# Designing a minibinder for a Bacillota metal-binding regulator

The target is a metal-binding transcriptional regulator from Bacillota, with a putative Fe-S cluster and an ArsR family DNA-binding domain.

Target sequence, which may cover only one domain: MYLQDIRIIYMEPCLADPEKIRLKARFSRDIRELMPYLNAVIPHAVYNPEIHTLTFTKEFRLLTVYPQEMTIAKALNTTDAFKTLDWFKDLVNDTYARRDQIEPLYTRRRRPTALEIYKYLPGKNCKQCGEPTCLAFAGKIFMGYRSLDECGLLAREEYTVLREALRQLVAGG

Starting binder: GPTMTVRVDRDGKGNLAANVVYRRDDGLSVKRRYVLVNGKLLLSFKVEPAPGSRPLPNAELARAIAAGHRRAERAIRRAQQ

This is the structural model for those sequences.
Amino acid sequence: MYLQDIRIIYMEPCLADPEKIRLKARFSRDIRELMPYLNAVIPHAVYNPEIHTLTFTKEFRLLTVYPQEMTIAKALNTTDAFKTLDWFKDLVNDTYARRDQIEPLYTRRRRPTALEIYKYLPGKNCKQCGEPTCLAFAGKIFMGYRSLDECGLLAREEYTVLREALRQLVAGG
Amino acid sequence: GPTMTVRVDRDGKGNLAANVVYRRDDGLSVKRRYVLVNGKLLLSFKVEPAPGSRPLPNAELARAIAAGHRRAERAIRRAQQ
Repeated sequence: MYLQDIRIIYMEPCLADPEKIRLKARFSRDIRELMPYLNAVIPHAVYNPEIHTLTFTKEFRLLTVYPQEMTIAKALNTTDAFKTLDWFKDLVNDTYARRDQIEPLYTRRRRPTALEIYKYLPGKNCKQCGEPTCLAFAGKIFMGYRSLDECGLLAREEYTVLREALRQLVAGG
Repeated sequence: GPTMTVRVDRDGKGNLAANVVYRRDDGLSVKRRYVLVNGKLLLSFKVEPAPGSRPLPNAELARAIAAGHRRAERAIRRAQQ
């Protein structure tokens, strides 16, 4: 089996919806070589080839995959988180097994939409950035008029997982 | 054998919280904090391996979390009386 285990490092409640959870987990091996293949088989993934990072959603769950670790935000509960990790492990192993039948995609297929960007913002609509809502702020990031660094809440330690995931999502391919 | 300890305190907003620590003989620990907010327990945890400790399978972690949840519920109920 190419990827034996995905082991949770930590888990904590999501700040925007505390009934949901976020986590970080470590891979039993580096999966960097497989990233272009995963990019090819996950049609909505946003790939950053410079640092070998995939960002995508599984329904409402936000997944960011790095060479040796991953984060999940907005998992429903602990059981959902474990099932999502198992699902991703199975996807990696299946993709590896079929890799000779997959044409790898080494580039980003498209820019993220404003709605995709919004999913990684705090969602507090605090207006400190000068926009009336976080959705409006996401629209300005999409249009190139603002950067993620202009959201002061996102700089706080409790938002580190979301901030780093958003940075990877919006970084050019 | 592994041990599990429970201590109740409050967070900065006054919510009751149960701190549940799972410790294995090889030194690995899982430190869990269950905070009671609006009738529900919100969980955070961190897995802290020790030098030479065996990996922690997710099934073992899931069992520790479930047992800790029950311990946390009992400890918090006791503190509310």

All structures and binding effects here are model predictions, and experiments might show something different.

1. The first change is S44P, in the binder's fourth strand, where serine rests against target E12. The modeled complex suggests that it greatly loosens binding relative to the starting sequence. No reliable pose emerges. Proline lacks a backbone NH and restricts the chain's shape, so it probably distorts a strand that pairs with the target.

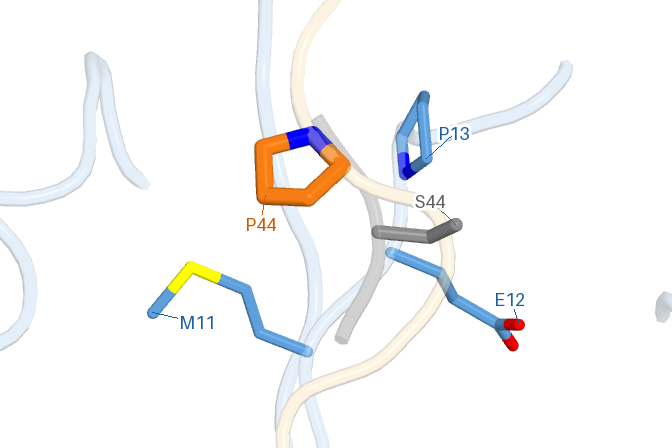
S44P overlaid on the parent's pose near target M11, E12 and P13, with the old side chain gray, the new one orange and target residues blue. These views use one predicted model apiece and draw its polar contacts as dashes; the text goes by what most predictions agree on, which may be fewer bonds.

2. L56M changes a binder loop residue that only grazes target R7. Put simply, it is predicted to make the binder stick more tightly. Methionine also just brushes R7, so the contacts do not explain the gain. This variant becomes the parent sequence.

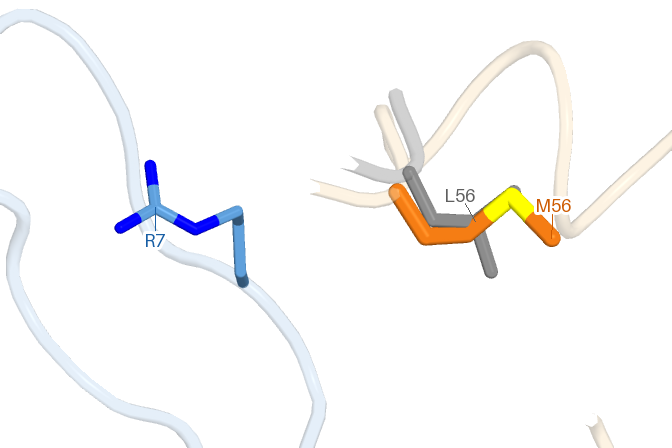
L56M beside target R7.

3. N58Y sits in the binder's helix, where asparagine hydrogen-bonds to the backbone of target I6 and leans on F82. The change decreases predicted affinity. Tyrosine keeps both interactions and reaches target I8, L85 and D86, but binder L61 loses contact with I8. The large ring may crowd out packing that already worked.

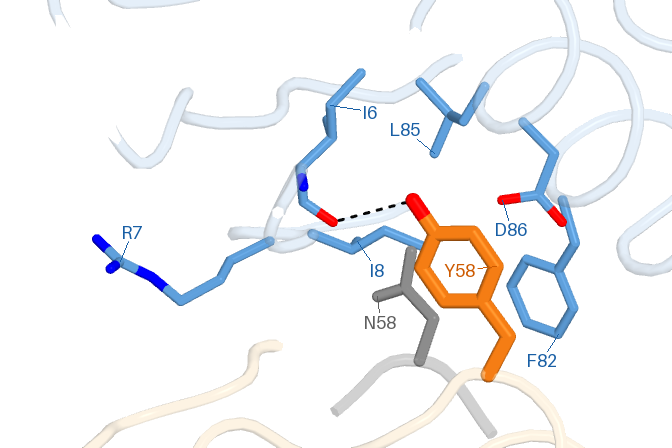
N58Y with target I6, R7, I8, F82, L85 and D86.

4. K40Y replaces a lysine in the binder's fourth strand that forms a salt bridge with target E19. The model suggests looser binding than with the parent sequence. Tyrosine hardly reaches E19, and losing the positive charge opposite that glutamate is the likely cost.

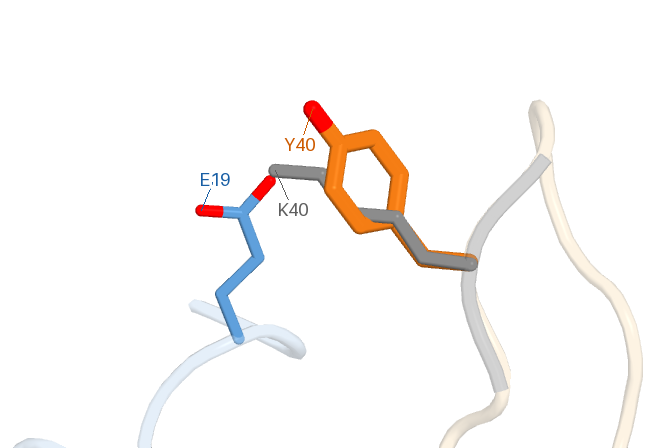
K40Y beside target E19.

5. F45R, on the same strand, replaces a phenylalanine that lies against target I8 and M11 and pairs with M11 through a backbone hydrogen bond. This variant is expected to stick far less tightly. The model cannot place it with confidence, perhaps because a long, charged side chain suits these greasy neighbors poorly.

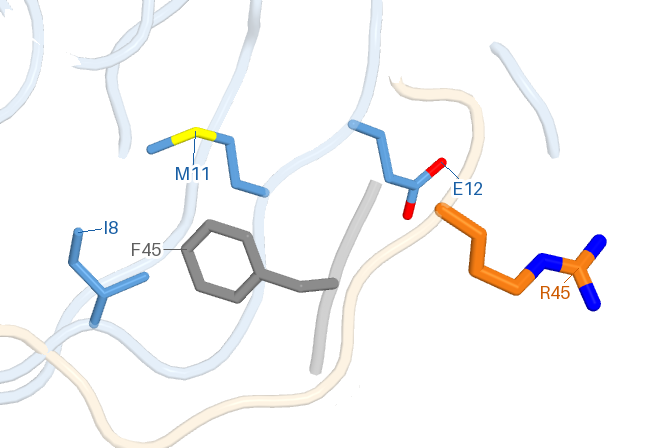
F45R overlaid on the parent's pose, with target I8, M11 and E12.

6. S44A removes the hydroxyl from the binder serine that touches target E12. Computed affinity falls. Alanine still touches E12, so no lost contact accounts for this. Serine's polarity may suit the acidic neighbor better, or alanine may favor the strand shape less.

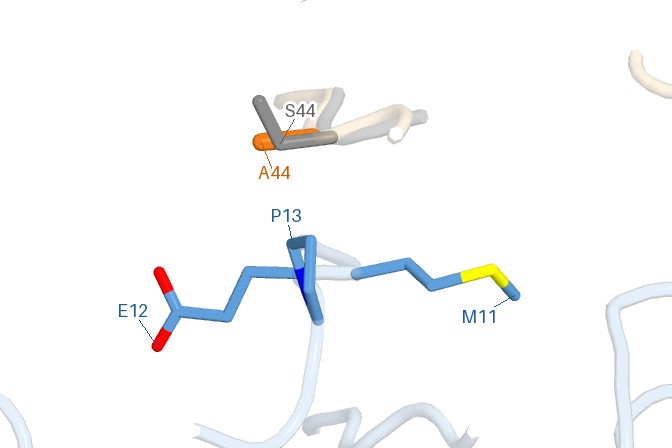
S44A with target M11, E12 and P13.

7. F45W enlarges the binder's aromatic ring next to target I8 and M11. The modeled complex points to much looser binding. No dependable pose is found. Tryptophan is largely hydrophobic, so the trouble is more likely its bulk, which could keep the two backbones from pairing.

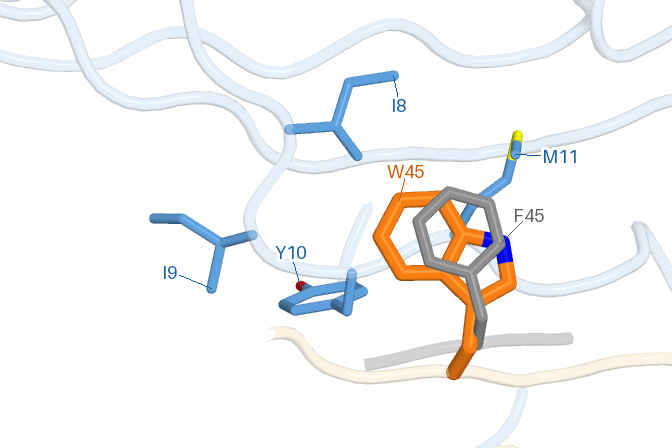
F45W with target I8, I9, Y10 and M11.

8. P55Q replaces the binder loop proline that sits against target R7. The prediction is a binder that sticks far more weakly. Its position on the target becomes uncertain. Proline's rigid ring may both shape the loop and give R7 a surface to rest on, which flexible glutamine would do poorly.

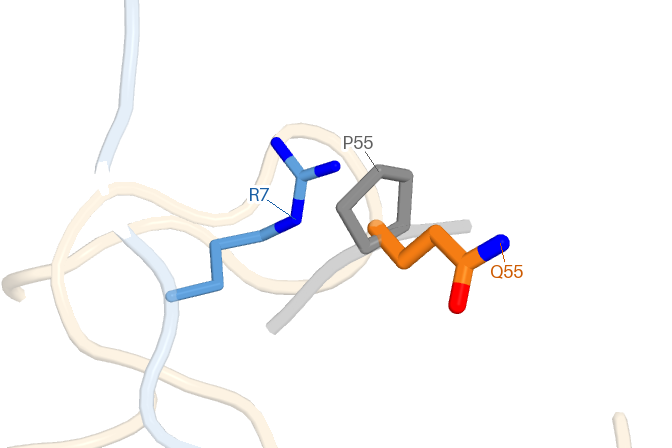
P55Q overlaid on the parent's pose beside target R7.

9. F45L puts a smaller, aliphatic side chain in place of the binder phenylalanine that contacts target I8 and M11. The change increases predicted affinity. Leucine keeps the packing and backbone bond with M11, and touches Y10 instead of I8. Given the arginine and tryptophan results, the site seems to prefer a hydrophobic group of moderate size. F45L joins L56M in the parent sequence.

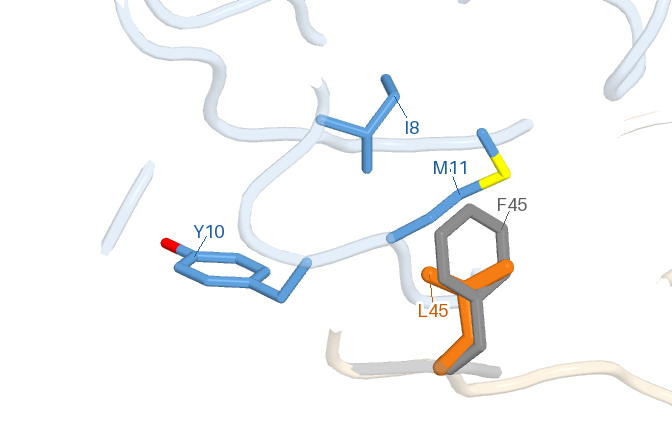
F45L with target I8, Y10 and M11.

10. L43A and V47T arrive together in the binder's fourth strand. L43 lightly touches target M11, E12, P13 and T78, while V47 pairs with the backbone of target I9. The model suggests that the pair loosens binding sharply. Threonine keeps the pairing and adds hydrogen bonding to the backbone of I8 and I9, but alanine no longer reaches T78, and binder L45 loses target Y10. Reduced hydrophobic packing may outweigh the polar gains, though neither change is tested alone.

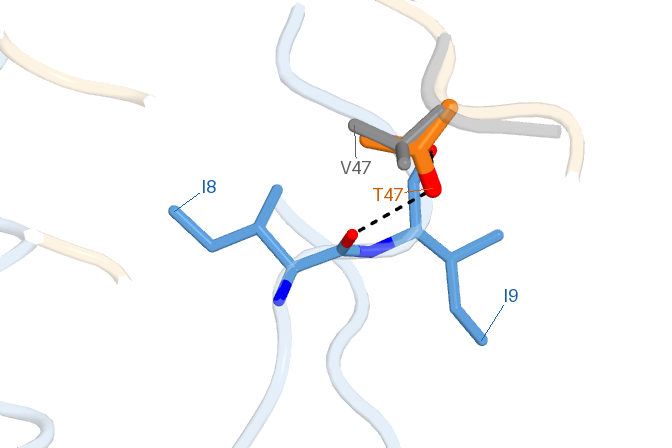
V47T, from the L43A and V47T variant, with target I8 and I9.

11. This variant combines L45I and N58W. Binder L45 contacts target Y10 and M11, and binder N58 contacts target I6 and F82. Together the changes are expected to make the binder stick much less tightly. There is no trustworthy pose to inspect. Tryptophan could crowd the site, as tyrosine seemed to, and isoleucine's branching could alter strand packing, but their effects cannot be separated.

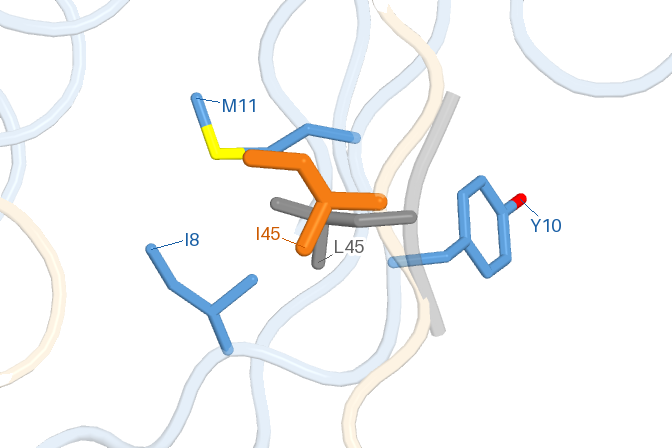
L45I, from the L45I and N58W variant, with target I8, Y10 and M11.

12. K40P replaces the binder lysine that lies along target E19 and forms the salt bridge with it. Predicted affinity drops steeply. Proline makes no lasting target contact, and binder L42 and L45 lose their packing on target P18 and Y10, respectively. Beyond removing the charge, proline probably disturbs the strand, which would explain a larger loss than with tyrosine.

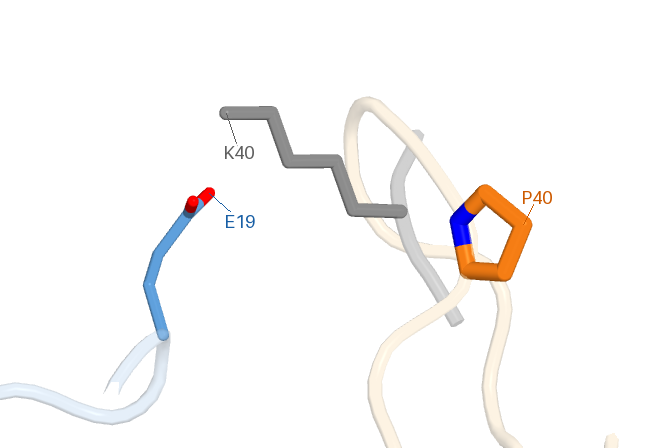
K40P beside target E19.

13. R32L, in the binder's third strand, comes with A66D in its helix. Neither original residue has a stable contact with the target. The modeled complex suggests tighter binding. The new residues also make no stable contact, so the interface offers no direct explanation. The pair may act through the binder's fold or its more negative charge, and neither change can take the credit alone. Both enter the parent sequence.

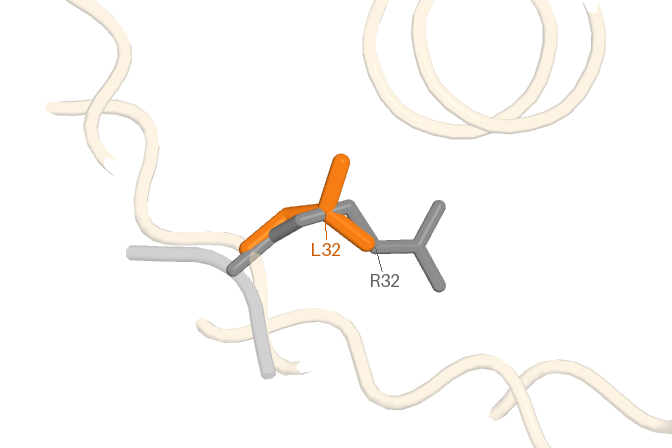
R32L, from the R32L and A66D variant, with no target residue close enough to draw.

14. L45I is paired here with K46F. Binder L45 rests on target Y10 and M11, while K46 only skims target I9 and Y10. This variant is predicted to stick less tightly. Phenylalanine settles against Y10 and E12, but isoleucine holds only M11, including the backbone bond, and binder S44 loses E12. The ring may simply displace its neighbors' contacts, though either change could be responsible.

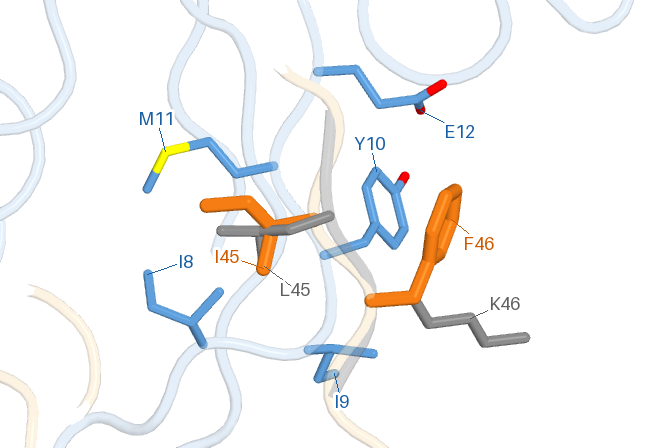
L45I and K46F with target I8, I9, Y10, M11 and E12.

15. N58V replaces the binder asparagine that touches target F82 and hydrogen-bonds to the backbone of I6. The change lowers computed affinity. Valine keeps F82 but loses the hydrogen bond, a likely cost. Since tyrosine keeps that bond and also fares worse, the position seems to need both polarity and compactness.

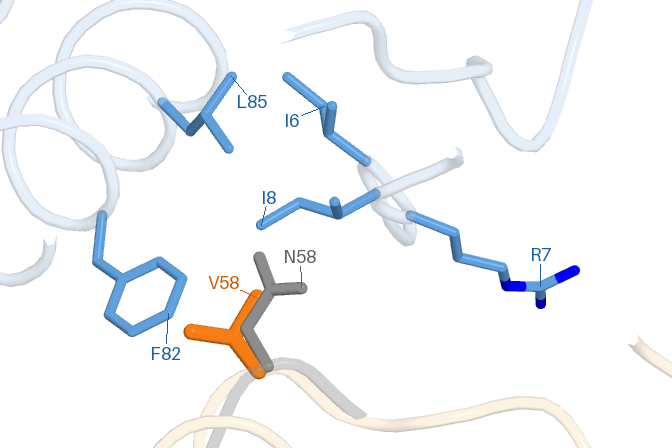
N58V with target I6, R7, I8, F82 and L85.

The best design overall is variant 13, which carries R32L, F45L, L56M and A66D. It is predicted to bind far better than the starting binder, with a confidently modeled interface.

Final binder: GPTMTVRVDRDGKGNLAANVVYRRDDGLSVKLRYVLVNGKLLLSLKVEPAPGSRPMPNAELARAIDAGHRRAERAIRRAQQ

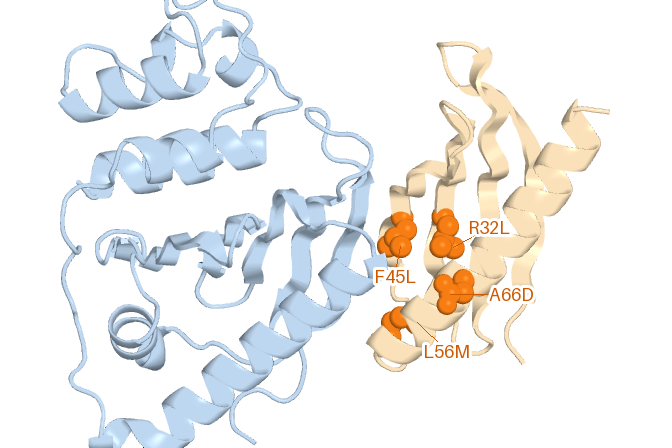
The final complex, with the target pale blue, the binder pale orange and the side chains that differ from the start shown as orange spheres.

For this target, the predictions favor a binder strand that pairs with the target's own, through backbone bonds from binder positions 45 and 47 to target M11 and I9. Position 45 does best with a medium-sized hydrophobic side chain, leucine, against target Y10 and M11. Along that strand, the favored design keeps a positive K40 opposite target E19, a hydrophobic L42 on P18 and a small, polar S44 beside E12.

Beyond the strand, the models favor a rigid P55 against target R7 and a compact, polar N58 bonded to the backbone of target I6. Hydrophobic L61, A62 and I65 in the binder's helix cover target F82, with L61 also reaching I8, although these positions are never varied. M56 and the L32 and D66 pair are worth keeping, even though contacts do not explain their predicted benefit.

The predictions argue against proline at binder positions 40 and 44, arginine or tryptophan at 45, glutamine at 55, and tyrosine or valine at 58. They also discourage giving up the salt bridge to target E19, or gaining new contacts at the expense of existing packing.